The starting design was a nanobody of 123 residues, modelled against a DRBM domain-containing protein from Sordariomycetes fungi. All structures described here are computed, and every gain or loss is an estimate rather than a measurement.

Starting nanobody: EVQLVESGGGLVKPGGSLRLSCAASGFTFSSYLMAWFRQAPGKEREFVSAISWSGSTYYADSVKGRFTISRDNAKNSLYLQMNSLRAEDTAVYYCARGQNRGYIDDEDDYKYWGQGTLVTVSS

Target, possibly a single domain of the protein: MSQQWQSKLQNACQKMQMPPPKFHVVSDRRGGRTAWSCRVEVNGQLIDARFWFDGKNLENAKEDAAEVALNHIISTTSPSSASSRHSIW

Residues are numbered sequentially along each chain, without an antibody numbering scheme. The nanobody sat on the target loop running from A49 to N57. In CDR3, binder G102 and I104 made backbone hydrogen bonds with this loop, Y103 lay against target R30, A35 and W52, and D105, D106 and D109 faced the target arginines R30 and R33. Binder L33 in CDR1 touched target F51. In CDR2, W53 and Y58 rested on the target loop, while S54 and S56 reached E67 in a target helix.

## Step 1: W53E

The CDR2 replacement W53E was computed to be favorable and was carried forward. The tryptophan had lain against target R50 and F51, whereas glutamate formed a salt bridge with R50. Nearby, binder S54 gained a hydrogen bond to R50 and binder S52 settled against F51, although framework D61 lost touch with target K56. Pairing the arginine's charge was probably worth more than covering it with a large ring.

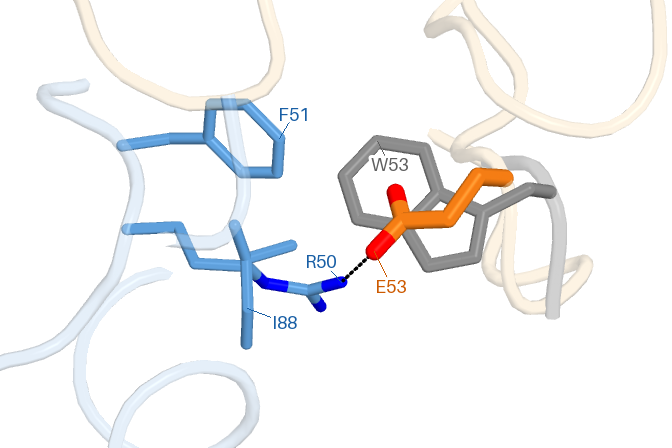
W53E is shown with the old side chain in gray, the new one in orange, and target R50, F51 and I88 in blue. Only one of the repeated predictions is pictured each time, with dashes for its possible hydrogen bonds; the discussion ignores those that don't recur across predictions.

## Step 2: D106S

With D106S in CDR3, the design ranked lower than the best design so far. The aspartate had formed salt bridges with target R30 and R33, and serine found no lasting partner. A short, neutral side chain seemed a poor match for this positively charged patch, and D106 stayed.

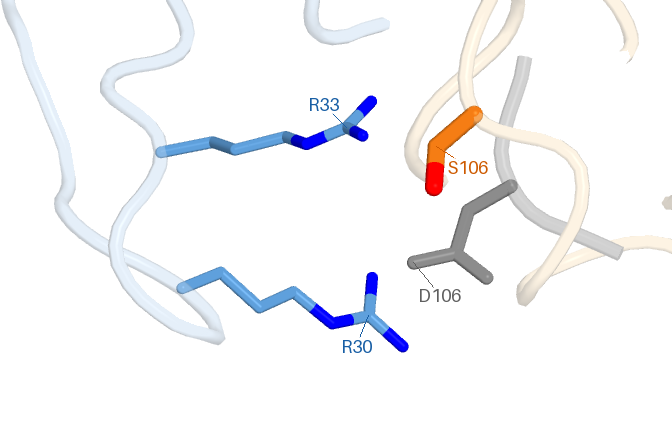
D106S is shown beside target R30 and R33.

## Step 3: N100W

N100W, also in CDR3, ranked lower and was dropped. Asparagine had only grazed target R50 and F51. Tryptophan rested against R50, and binder R101 gained a backbone hydrogen bond to that residue. However, binder S52 left target F51, and framework K64 lost its hydrogen bond to target N57. The added bulk may have disturbed the fit elsewhere.

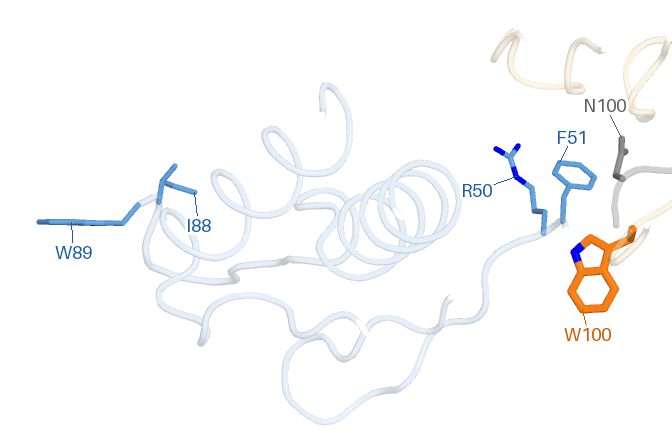
N100W appears with target R50, F51, I88 and W89.

## Step 4: N100P

At the same position, N100P was computed to be unfavorable. Proline hardly reached target R50. The surrounding changes seen with tryptophan recurred, and binder G102 also lost its backbone hydrogen bond to R50. Since such different replacements had similar effects, the retained asparagine may have supported the shape of CDR3 despite its slight contact.

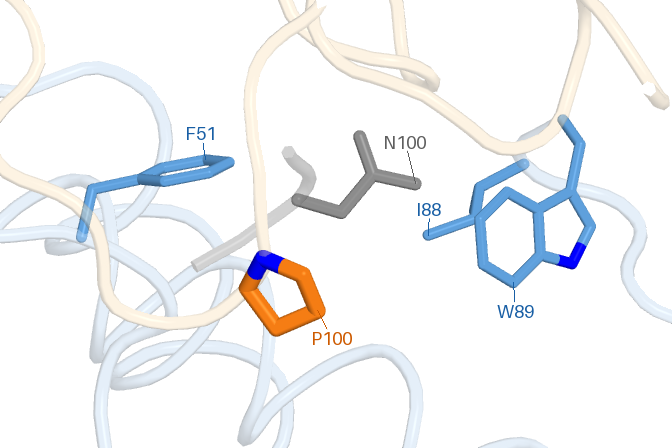
N100P is drawn near target F51, I88 and W89.

## Step 5: Y58F

Removing a hydroxyl from CDR2 with Y58F gave a design that ranked lower. Tyrosine had touched target F51, F53 and N60, and phenylalanine kept only F53 and N60. Binder S52 also left F51, and binder D105 traded its salt bridge with target R33 for hydrogen bonds to target D54 and N57. The hydroxyl may have helped position the ring.

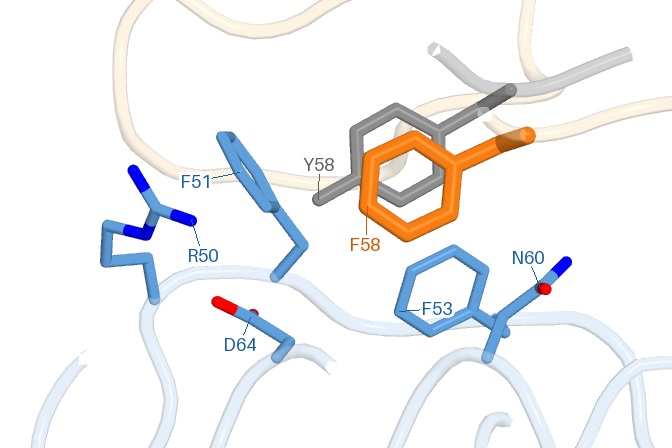
Y58F is shown among target R50, F51, F53, N60 and D64.

## Step 6: Y58M

The replacement Y58M was computed to be unfavorable, so tyrosine remained. Like phenylalanine, methionine kept target F53 and N60 but lost F51. The binder's serines suffered too, as S52 parted from F51, S54 from target R50 and S56 from target E67. Together, these steps suggested that hydrophobic bulk alone did not seat CDR2 as tyrosine did.

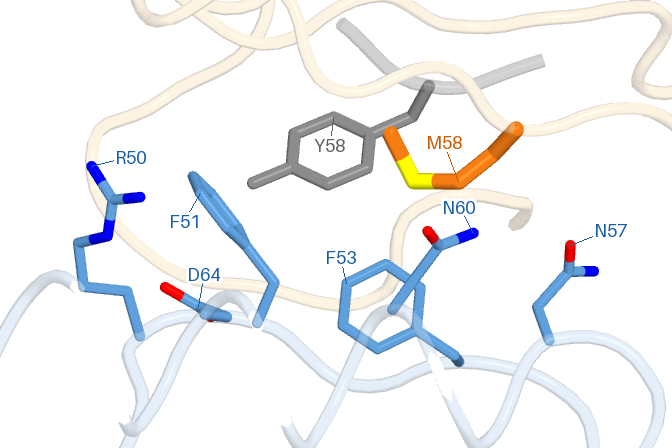
Y58M appears with target residues including F51, F53 and N60.

## Step 7: S52T

S52T added a methyl group in CDR2 and ranked lower. Serine had fitted against target F51, but threonine only brushed R50 and F51. Binder S54 lost its hydrogen bond to R50, and binder D105 shifted from target R33 toward F53 and D54. There appeared to be little room for more than serine, which was kept.

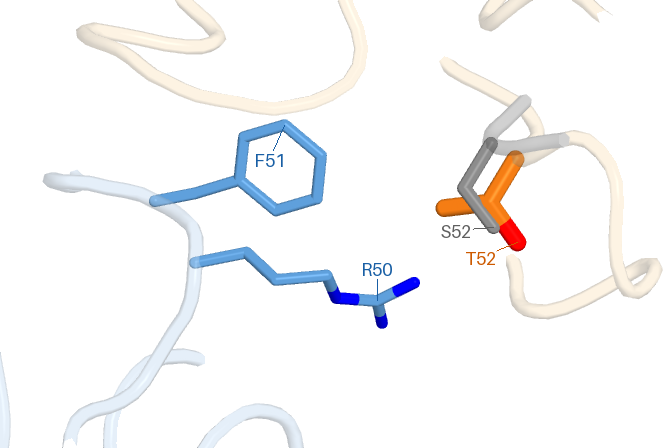
S52T is drawn beside target R50 and F51.

## Step 8: Q99V

In CDR3, Q99V was computed to be unfavorable and was set aside. Glutamine and valine each made only marginal contact with target F51, so the contacts did not explain the result.

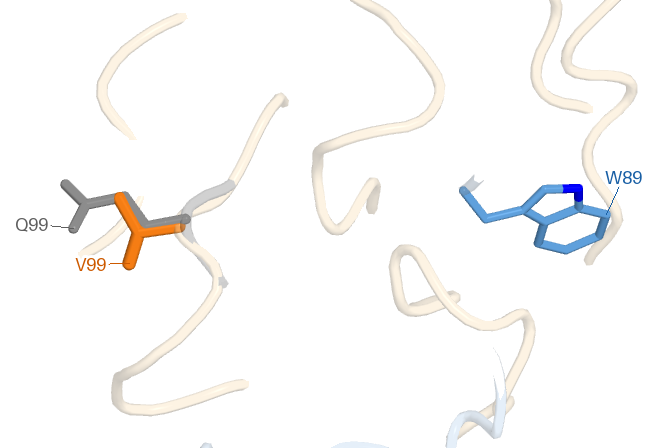
Q99V is shown near target W89.

## Step 9: R101I

The CDR3 replacement R101I ranked far lower. Arginine had lain along target R50 and hydrogen-bonded to the backbone of target A49. Isoleucine preserved the R50 contact, but its side chain cannot donate a hydrogen bond. Losing that polar anchor probably contributed to the drop, and arginine stayed.

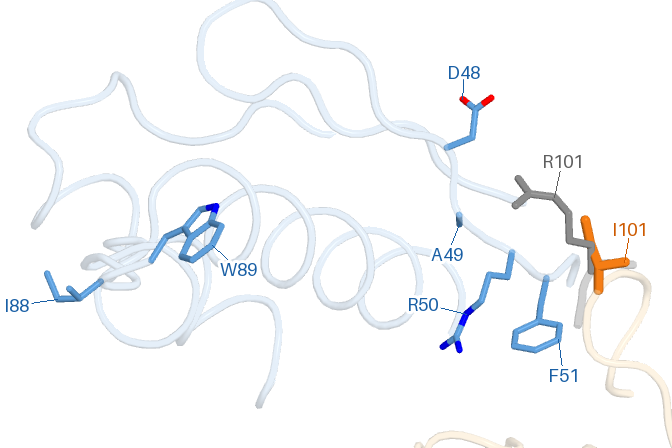
R101I appears with target residues including D48, A49, R50 and F51.

## Step 10: Y103D

Y103D, in the middle of CDR3, was computed to be strongly unfavorable and was discarded. Tyrosine had covered target R30, A35 and W52 while hydrogen-bonding to target D28. The variant could not be placed reliably, so its contacts were unknown. Aspartate would presumably leave that surface uncovered and bring a negative charge toward D28.

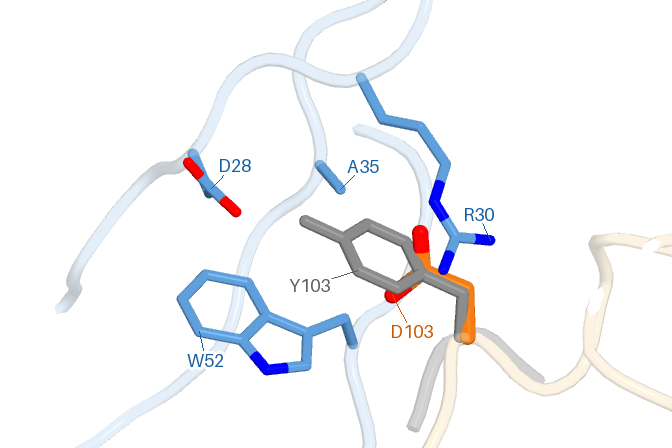
Y103D is laid onto the earlier design's pose, with target D28, R30, A35 and W52.

## Step 11: G102P

With G102P in CDR3, the design ranked higher and became the best design so far. Glycine had made backbone hydrogen bonds with target R50 and W52. Proline, which has no backbone amide hydrogen, lost the R50 bond but kept the W52 bond and set its ring against target F51.

Binder Y103 gave up target D28 and gained contacts with target R33 and F53, while framework K64 released target N57. The new packing, perhaps helped by a stiffer loop, apparently outweighed the lost hydrogen bonds.

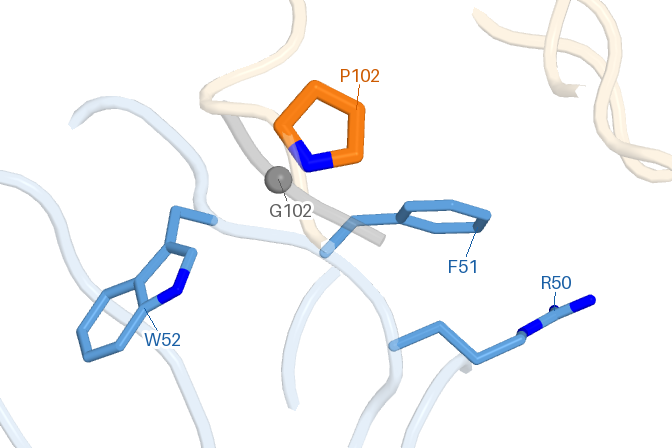
G102P is shown alongside target R50, F51 and W52.

## Step 12: D105E

Lengthening a CDR3 side chain with D105E was computed to be favorable, and it was carried forward with W53E and G102P. Aspartate had formed a salt bridge with target R33. Glutamate instead lay against target F53 and D54, hydrogen-bonding to the D54 backbone and to target N57, while binder D106 paired with R33. The like charge of D54 remained close, but the extra reach seemed to allow a better fit along the loop.

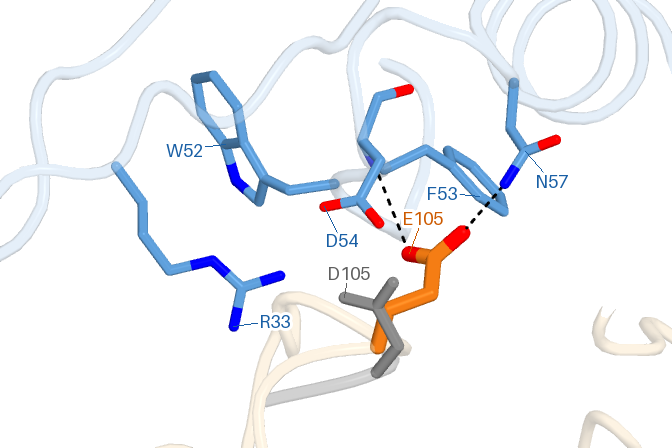
D105E is drawn with target R33, W52, F53, D54 and N57.

## Step 13: D109Q

D109Q, farther along CDR3, ranked far lower and was not kept. The aspartate's salt bridge with target R30 became a hydrogen bond from neutral glutamine. Because contact survived, the large drop suggested that the negative charge itself mattered.

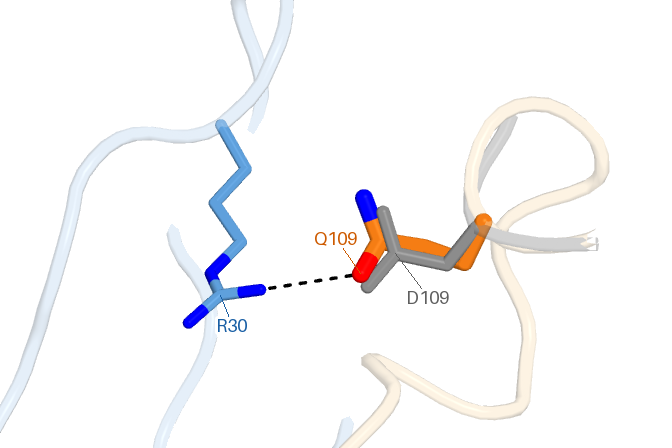
D109Q is shown beside target R30.

## Step 14: I104T

The CDR3 replacement I104T was computed to be strongly unfavorable, leaving isoleucine in place. Its side chain had nestled against target F51 and F53 while its backbone bonded to target W52. No dependable pose emerged for the variant. The smaller, more polar threonine was probably a poor partner for the phenylalanine rings.

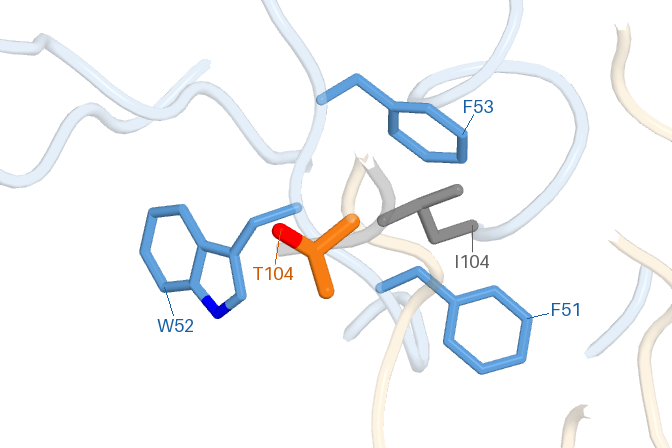
I104T is overlaid on the earlier design's pose, with target F51, W52 and F53.

## Step 15: S52Q

Back in CDR2, S52Q ranked far lower and was dropped. Serine had sat against target F51, but the placement of the glutamine variant was too uncertain to assign contacts. Alongside S52T, the result was consistent with a tight space that suited a small residue.

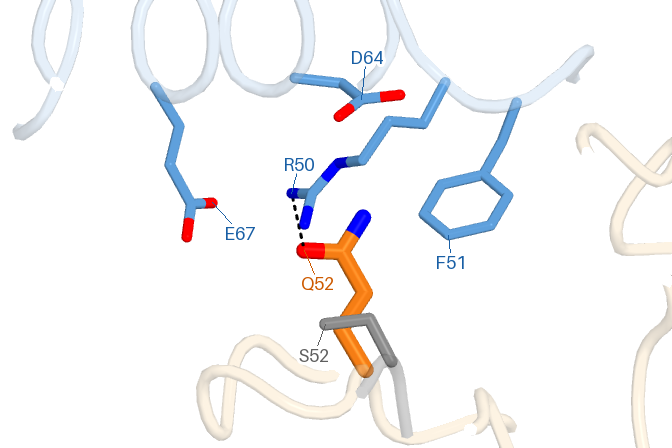
S52Q appears with target R50, F51, D64 and E67.

## Step 16: S56F

S56F, also in CDR2, was computed to be strongly unfavorable, and serine was retained. Its hydrogen bond to target E67 gave way to contact between phenylalanine and target W5. The aromatic contact apparently could not make up for depriving the target glutamate of a polar partner.

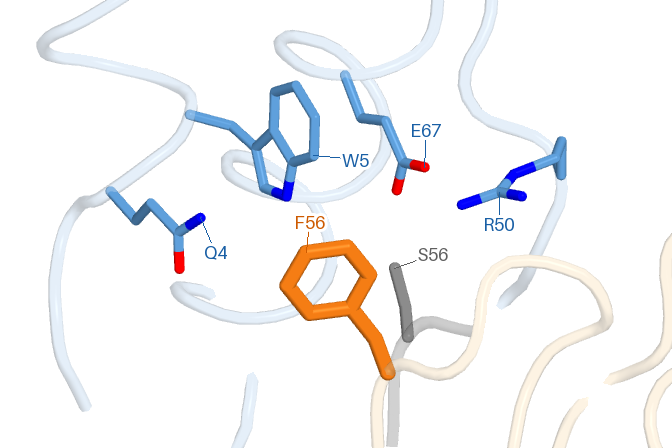
S56F is drawn among target Q4, W5, R50 and E67.

## Step 17: R101W

With R101W in CDR3, the design ranked far lower and was discarded. Its pose was unreliable, leaving the fate of the contacts with target A49 and R50 unknown. Tryptophan, like isoleucine, probably could not reproduce arginine's flexible reach to the A49 backbone.

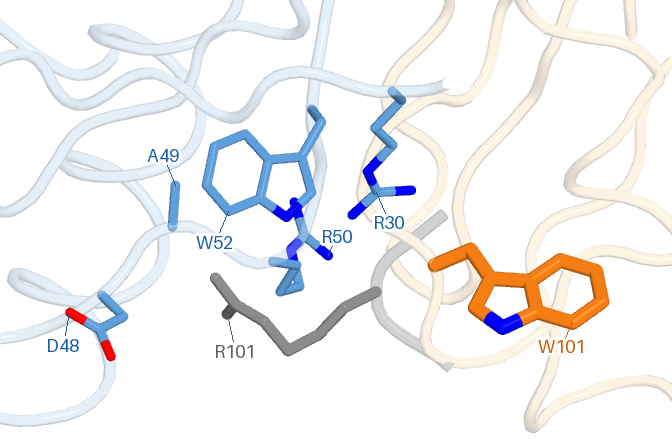
R101W is laid onto the earlier design's pose, with target R30, D48, A49, R50 and W52.

## The resulting design

The best design overall carried W53E+G102P+D105E. It ranked far higher than the start, and its interface was predicted with confidence.

Final nanobody: EVQLVESGGGLVKPGGSLRLSCAASGFTFSSYLMAWFRQAPGKEREFVSAISESGSTYYADSVKGRFTISRDNAKNSLYLQMNSLRAEDTAVYYCARGQNRPYIEDEDDYKYWGQGTLVTVSS

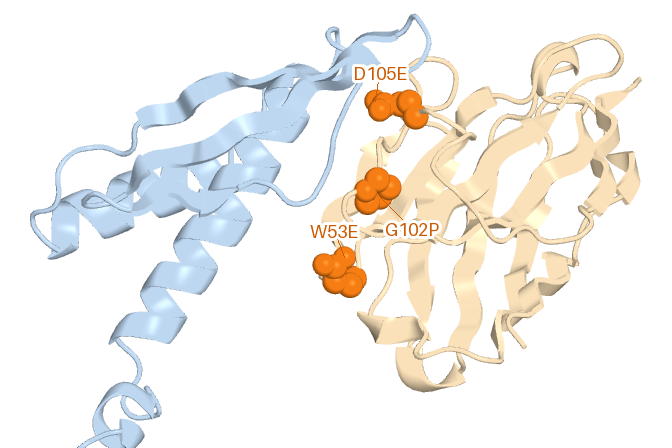
The whole final complex is shown with the target in pale blue, the binder in pale orange, and side chains that differ from the start as orange spheres.

The predictions favored a binder that covered the target's aromatic loop, F51 to F53, with Y58, P102, Y103 and I104, while keeping backbone hydrogen bonds to target W52. Around this core, they favored acidic side chains facing the target's arginines: binder E53 for R50, D106 for R33 and D109 for R30. Polar side chains also needed suitable reach, with binder R101 extending to the target A49 backbone, E105 to target D54 and N57, and the short S56 to target E67.

The changes to avoid, by the same estimates, were neutralizing binder D106 or D109, putting smaller polar residues at 103 or 104, enlarging S52, and exchanging S56, Y58 or R101 for side chains lacking their polar groups. Even binder Q99 and N100, which scarcely met the target, were preferred to the replacements tried.